# Designing an antibody against an LC3C-like protein

The target is microtubule-associated proteins 1A/1B light chain 3C-like, from rays and skates (Batoidea). The antibody Fv sits on a site formed by helices, strands and loops.

Target sequence: MAVVHRGQAQRFKHRKPFAARKGESTLIRSKYPQKVPVIVERYPGEVYLSSLERTKYLVPQDVIMGHFNAIIRSRLALTSSQTIYLVVKNRSLTNMSVTIGEVDQEFKDSDGFLYISYASQEMFGAS

Starting antibody: VH: EVQLVESGGGLVQPGGSLRLSCAASGFTLDVDYMVWVRQAPGKGLEWVAFIEGVWNDIYYADTMKGRFTISRDNSKNTLYLQMNSLRAEDTAVYYCTRLDYDINLLDVWGQGTLVTVSS VL: DIQMTQSPSSLSASVGDRVTITCSASSSINYAYWYQQKPGKSPKPWIYRTSNLASGVPSRFSGSGSGTDFTLTISSLQPEDFATYYCQHKSDDSITFGQGTKVEIK

Structure prediction before any mutation:
Amino acid sequence: MAVVHRGQAQRFKHRKPFAARKGESTLIRSKYPQKVPVIVERYPGEVYLSSLERTKYLVPQDVIMGHFNAIIRSRLALTSSQTIYLVVKNRSLTNMSVTIGEVDQEFKDSDGFLYISYASQEMFGAS
Amino acid sequence: EVQLVESGGGLVQPGGSLRLSCAASGFTLDVDYMVWVRQAPGKGLEWVAFIEGVWNDIYYADTMKGRFTISRDNSKNTLYLQMNSLRAEDTAVYYCTRLDYDINLLDVWGQGTLVTVSS
Amino acid sequence: DIQMTQSPSSLSASVGDRVTITCSASSSINYAYWYQQKPGKSPKPWIYRTSNLASGVPSRFSGSGSGTDFTLTISSLQPEDFATYYCQHKSDDSITFGQGTKVEIK
């Protein structure tokens, strides 16, 4: 169904045209109506944190952002002294008690995916 | 019992084609990633391709150059590798393996099937 | 793409020796994975997420590292440990193995 060629694994929106992304999200949301298809990528310009081993996540709607933050920290192999920020549409998510479903309702992209970036303290907190 | 069994290897001339199969048992192919890895005689492990379980996206190593196609048939619980335009350097044991969705470990391996490309 | 370089390529050791195998990534990665392979056999999962032993792996094995440098250590080598060990990394779109380290009887 979907074939993604290596060497084009840039940002998800760059490596897949809109129609393909919309088709994929529509199918996934239909098959898993209680879950949210989430794209998790480094914040633009991030150079202190590594890329994740996987960028596409299917997350139950009721997962709170604090738990999701902990999942991302674990997949980045971060130590307790390292801070990351989860960023949606250029705004840091500061309320860790909201659910992924609530974030999805407010910030879902026109292609049907929810886009969340992660940023280091050095990149996002430097202002 | 979780098991992967490869078949379809054999002797083929350069420029020829083969289709490898990997029959899965004890689990279904719809969650974990399925992976082809090859090993040339006396050489190390080399990743060939993988297909995502839930998302169905497919990725190939650059060395395949569009010659190989990974696919699966969930109704037969079987993974495939279609290999076209074979070259001598494709001679290897081809392993089917499962990448665990949660921890990204290649945790189940088949016994492999030998492909020999020789004129 | 990230390259994984193992050192040494091979080593000879005696039963009871402490053995350390290194794996260097061309740029920083989150986790390394390790596999054991004996001649004529399929690889076996050995270590995941840098330091966690796979099921059935003896406690004399350990893994460590961060950033670009990762190690597999055998505290007291046993006869069944003579094998080739591969490190591995996964990115979103690729899987990369090191070239392997063969551990042989001295």

The structures and binding effects here are computed rather than measured, and could be mistaken. Each design modifies the template, meaning the best design so far. Numbering is sequential along each chain, and antibody residues are labelled heavy-chain or light-chain.

## Heavy-chain Tyr101Leu

This CDR-H3 tyrosine rests against target Arg54 and hydrogen bonds to it through its backbone. Computationally, the leucine design binds comparably to the template, which stays. Leucine still touches Arg54 while its backbone bonds to target Arg75, suggesting the ring is dispensable.

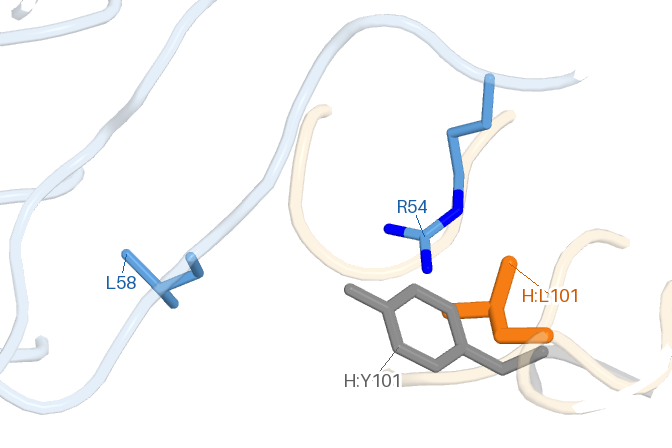
Heavy-chain Tyr101Leu, with the old side chain gray, the new one orange, and target Arg54 and Leu58 blue. Only one of the repeated predictions is pictured each time, with dashes for its possible hydrogen bonds; a bond that most other predictions lack is treated as absent in the text.

## Heavy-chain Asp102Trp

The neighbouring aspartate makes a backbone hydrogen bond to target Arg75. The predicted effect of tryptophan is detrimental, and it is dropped. It only grazes Arg75, perhaps because its bulk prevents the backbone from approaching.

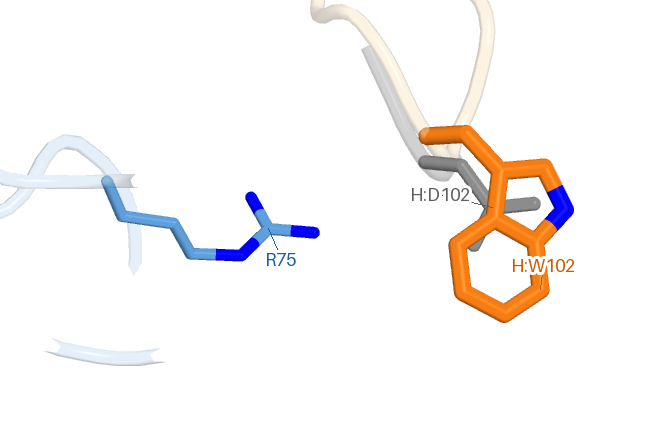
Heavy-chain Asp102Trp beside target Arg75.

## Light-chain Tyr33Asn

This CDR-L1 tyrosine touches and hydrogen bonds to target Glu53. If asparagine is introduced, binding is expected to stay about the same, so the template stands. Asparagine makes no lasting contact, which suggests the tyrosine contributes little.

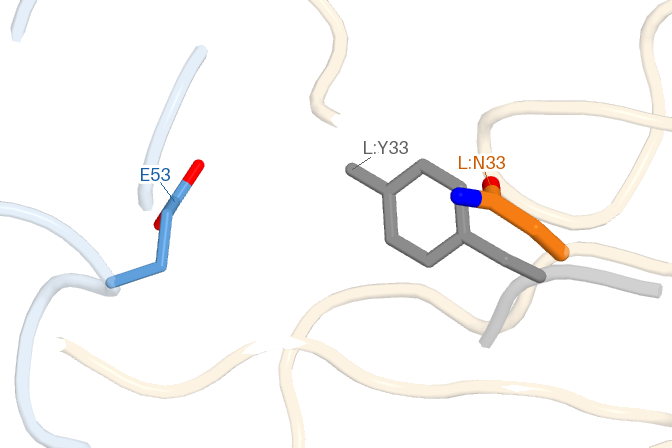
Light-chain Tyr33Asn with target Glu53.

## Light-chain Asp92Thr

In CDR-L3, this aspartate forms a salt bridge with target Arg15 and hydrogen bonds with Glu53 and Thr55. Following the substitution, the antibody is predicted to bind about as tightly as the template, which is retained. Threonine bonds only to the backbone of target Leu52, and the contacts do not explain why that suffices.

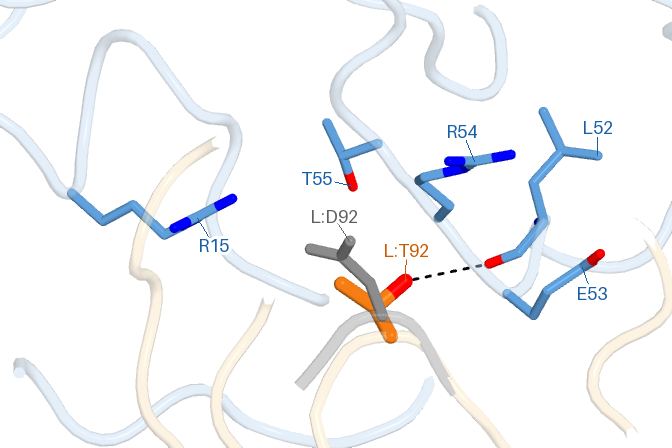
Light-chain Asp92Thr with target Arg15, Leu52, Glu53 and Thr55.

## Light-chain Tyr33Phe and Ser91Val

Phenylalanine removes the hydroxyl from the tyrosine bonded to target Glu53, and valine replaces a serine that skims the same residue. What follows is a predicted impairment, and neither is kept. Phenylalanine makes no steady contact, valine stays peripheral, and heavy-chain Glu52 loses its salt bridge to target Lys56. Either substitution could be responsible.

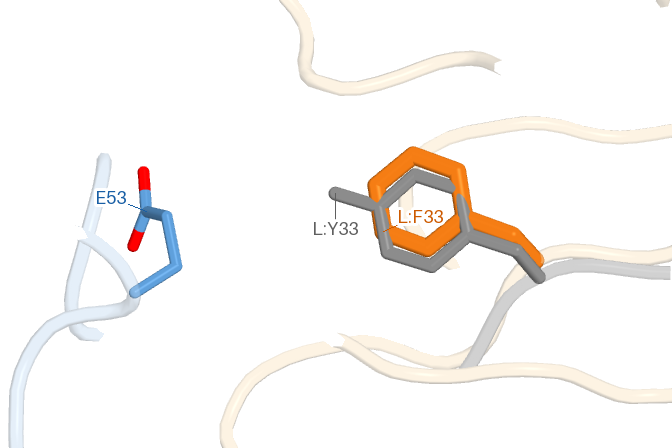
Light-chain Tyr33Phe with target Glu53.

## Heavy-chain Asn104Asp

This CDR-H3 asparagine hydrogen bonds to target Glu53. Computationally, the aspartate design binds more favorably than the template and replaces it. The new carboxylate bridges to target Arg54 and Arg75, which probably outweighs repulsion from nearby Glu53.

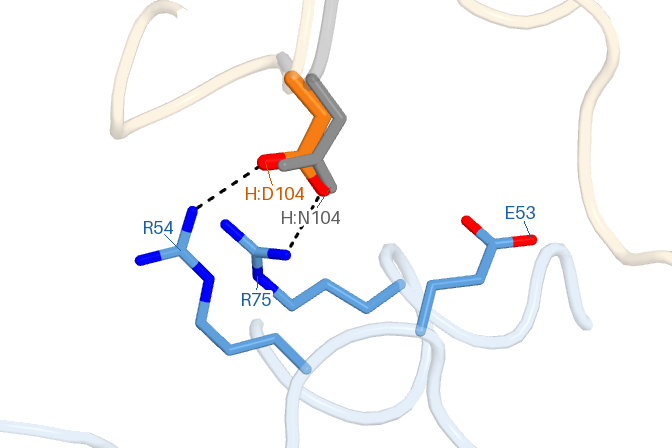
Heavy-chain Asn104Asp among target Glu53, Arg54 and Arg75.

## Heavy-chain Trp55Leu

This CDR-H2 tryptophan lies against a largely hydrophobic target patch that includes Ile28, Pro37, Leu58 and Phe113. The modelled effect of leucine is severely detrimental, and it is discarded. Leucine finds no stable contact and the antibody shifts position, suggesting that a small branched side chain cannot anchor here.

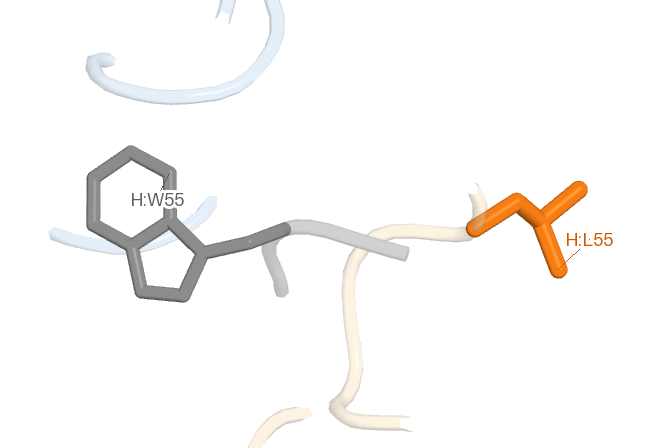
Heavy-chain Trp55Leu, with the old antibody laid onto the new pose.

## Heavy-chain Trp55Phe

The same tryptophan also touches target Glu24, Lys56 and Tyr57. If phenylalanine takes its place, binding is predicted to improve, making this the template. The ring retains most of the patch, and heavy-chain Val54 now reaches target Ile28. A flat aromatic face seems to matter, and the smaller ring may let the loop settle closer.

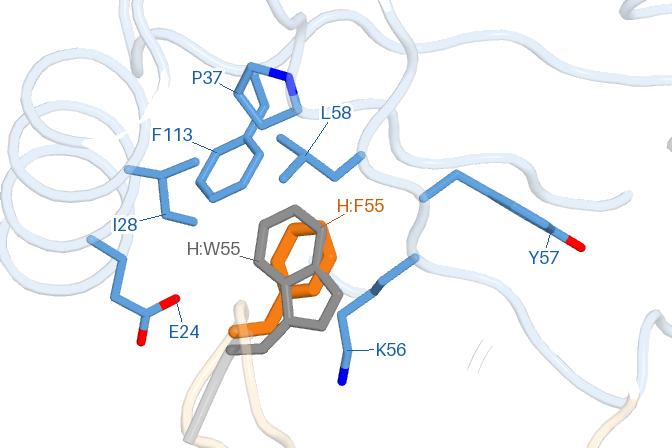
Heavy-chain Trp55Phe with target residues including Ile28, Pro37 and Phe113.

## Light-chain Asp92Thr on the current template

Here the aspartate bonds to target Glu53 and Thr55, without the Arg15 bridge. Following the change to threonine, the antibody is expected to bind less tightly, so aspartate stays. Threonine again bonds only to target Leu52, and light-chain Asn30 loses bonds to target Glu53 and Arg75. Those extra losses may explain why a previously neutral substitution now has a cost.

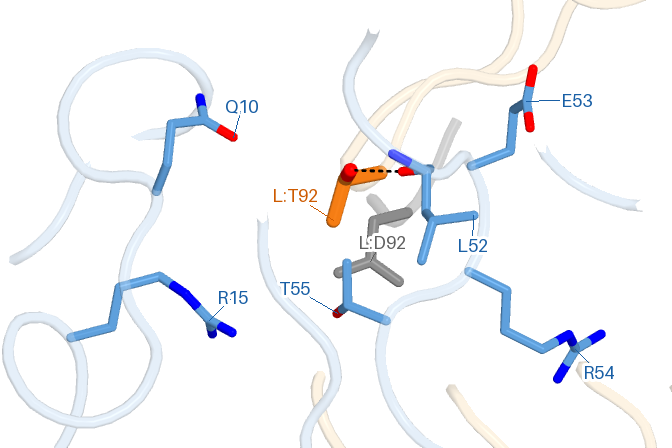
Light-chain Asp92Thr with target Gln10, Arg15 and Leu52 through Thr55.

## Heavy-chain Tyr33Arg

Arginine replaces a CDR-H1 tyrosine that leans on target Arg54 and hydrogen bonds to it. The computed result is impaired binding, leaving the template unchanged. The new positive charge sits near target Arg54 and Lys56, which probably repel it.

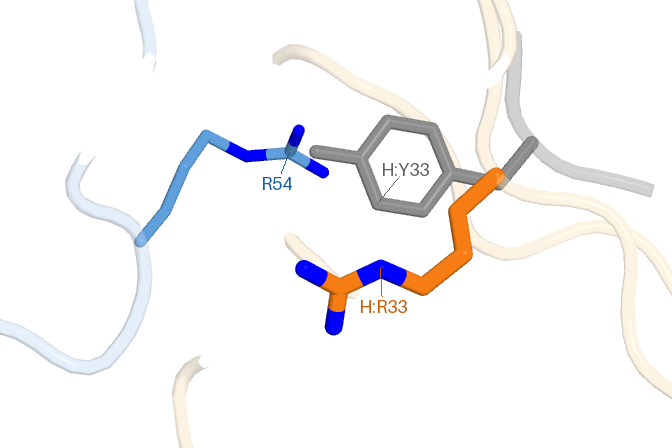
Heavy-chain Tyr33Arg beside target Arg54.

## Heavy-chain Tyr33Asp and Tyr101Val

Both tyrosines touch target Arg54, and the second also bonds to the backbone of target Leu58. Computationally, the double substitution binds more favorably and becomes the template. Aspartate forms a salt bridge with Arg54, while valine rests against it and makes a backbone bond to target Arg75. Charge pairing is a plausible reason, given arginine's result, but neither substitution is tested alone.

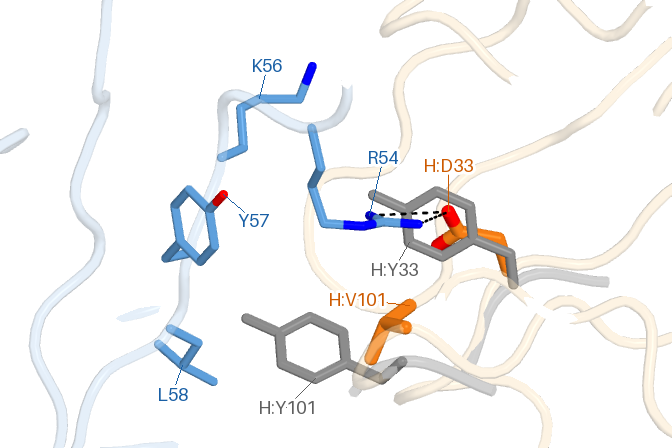
Heavy-chain Tyr33Asp and Tyr101Val with target Arg54, Lys56, Tyr57 and Leu58.

## Heavy-chain Tyr59Phe

This CDR-H2 tyrosine hydrogen bonds to target Arg15 and Lys56. The predicted effect of removing its hydroxyl is neutral, and the template keeps tyrosine. Phenylalanine lies against Arg15, which may offset the lost bonds.

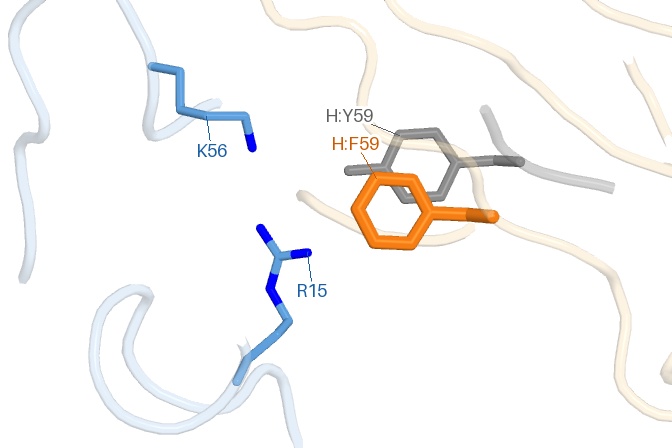
Heavy-chain Tyr59Phe with target Arg15 and Lys56.

## Heavy-chain Glu52Leu

This glutamate pairs with target Lys56. If leucine is introduced, binding is expected to weaken, so glutamate stays. Leucine scarcely reaches target Arg54 and Lys56, and heavy-chain Phe55 loses contact with target Pro37. The salt bridge may help seat CDR-H2.

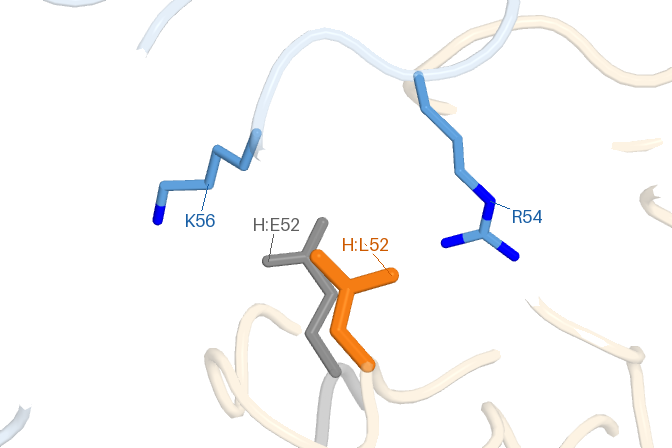
Heavy-chain Glu52Leu with target Arg54 and Lys56.

## Heavy-chain Glu52Trp and Asp57Glu

Both original acids bridge to target Lys56, and the aspartate also pairs with target Arg15 and Lys16. Following these substitutions, the antibody is predicted to bind far less tightly, and both are dropped. The new glutamate keeps the aspartate's bridges, while tryptophan presses against target Arg54 and Lys56. Trading charge for bulk is a likely cause, though the longer acid could contribute.

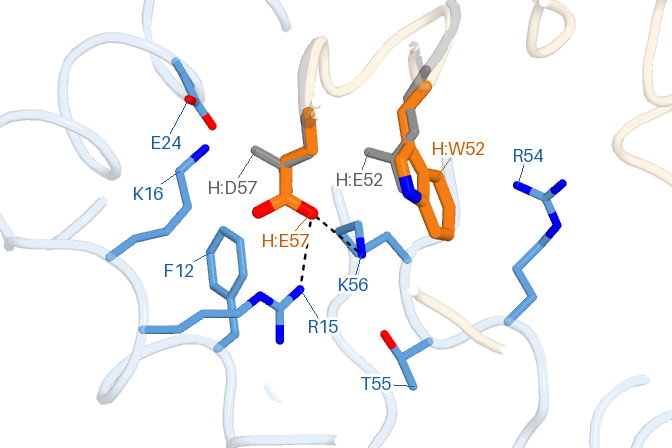
Heavy-chain Glu52Trp and Asp57Glu with target residues including Arg15, Lys16, Arg54 and Lys56.

## Heavy-chain Asp57Asn and light-chain Asn30Pro

One substitution neutralizes the acid facing target Arg15, Lys16 and Lys56. The other replaces an asparagine bonded to target Ser50, Ser51, Glu53 and Arg75. What follows is weaker modelled binding, so the template stands. Heavy-chain Asn57 keeps only a hydrogen bond to Lys16, and proline touches target Ser50 and Leu76 without bonding. Either loss of polar contacts could account for the result.

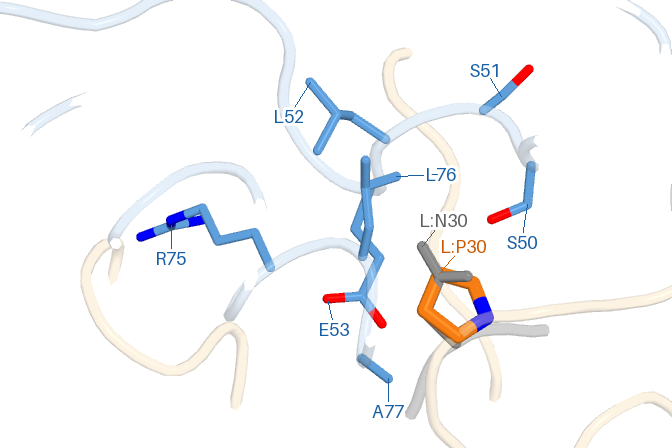
Light-chain Asn30Pro with target Ser50 through Glu53 and Arg75 through Ala77.

## Heavy-chain Val101Glu and light-chain Lys90Glu

The valine contacts target Arg54 and Arg75, and the lysine bonds to the backbone of target Glu53, close to Arg54. Computationally, this design binds far less favorably than the template and is set aside. Neither glutamate bridges to Arg54: the heavy-chain one keeps only its backbone bond to Arg75, and the light-chain one just brushes Glu53. The acids may pay to shed water without gaining a partner.

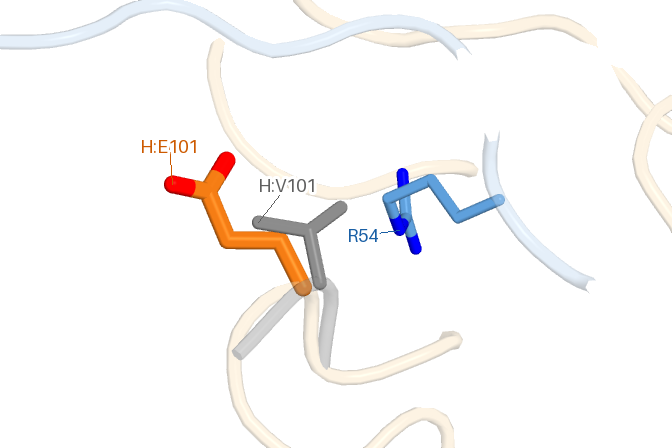
Heavy-chain Val101Glu with target Arg54.

## Heavy-chain Phe55Gln and light-chain Ser91Gly

The phenylalanine covers the hydrophobic patch, while the serine hardly meets target Glu53. The predicted effect of replacing them is detrimental, and neither change is kept. Glutamine touches only target Lys56, and glycine remains marginal. Losing the ring is the likelier cause, although glycine may also loosen its loop.

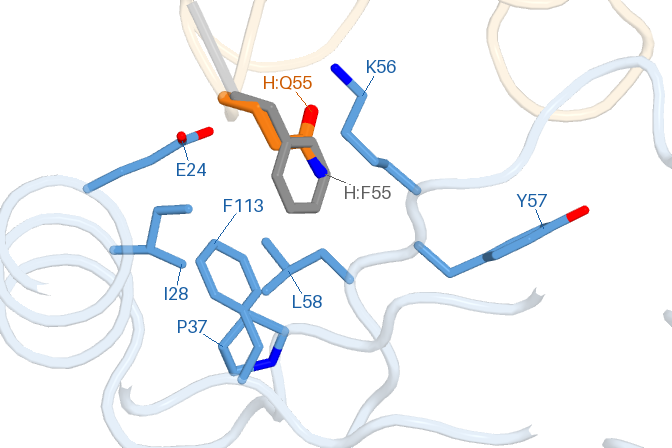
Heavy-chain Phe55Gln with target residues including Ile28, Pro37, Lys56 and Phe113.

## The final design

The best design carries heavy-chain Tyr33Asp, Trp55Phe, Tyr101Val and Asn104Asp. It is predicted to bind far better than the starting antibody, with a confidently modelled interface.

Final antibody: VH: EVQLVESGGGLVQPGGSLRLSCAASGFTLDVDDMVWVRQAPGKGLEWVAFIEGVFNDIYYADTMKGRFTISRDNSKNTLYLQMNSLRAEDTAVYYCTRLDVDIDLLDVWGQGTLVTVSS VL: DIQMTQSPSSLSASVGDRVTITCSASSSINYAYWYQQKPGKSPKPWIYRTSNLASGVPSRFSGSGSGTDFTLTISSLQPEDFATYYCQHKSDDSITFGQGTKVEIK

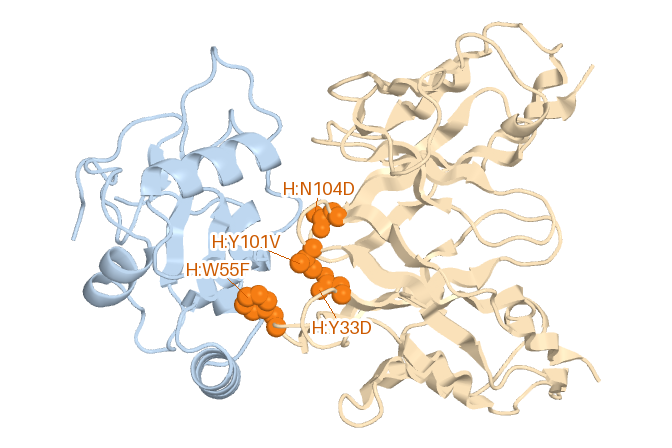
The final complex, with the target pale blue, the antibody pale orange and the substituted side chains as orange spheres.

## What this target wants

The predictions favor an aromatic ring at heavy-chain position 55, against target Ile28, Pro37 and Phe113, with phenylalanine preferred to tryptophan. They also favor acids that directly meet the target's positive charges: heavy-chain Asp33 with Arg54, Glu52 with Lys56, Asp57 with Arg15, Lys16 and Lys56, and Asp104 with Arg54 and Arg75.

Small polar residues complete the modelled interface. Light-chain Asn30 and Asp92 hydrogen bond along the target's Ser50 to Thr55 loop, and heavy-chain Asp102 holds target Arg75 through its backbone. Heavy-chain position 101 accepts several hydrophobic side chains, and heavy-chain position 59 takes tyrosine or phenylalanine.

On the heavy chain, the predictions argue against losing the ring at 55, placing positive charge at 33, or putting bulky hydrophobic residues at 52 or 102. Extra negative charge is not enough by itself, as an added acid appears to help only where it can reach a partner.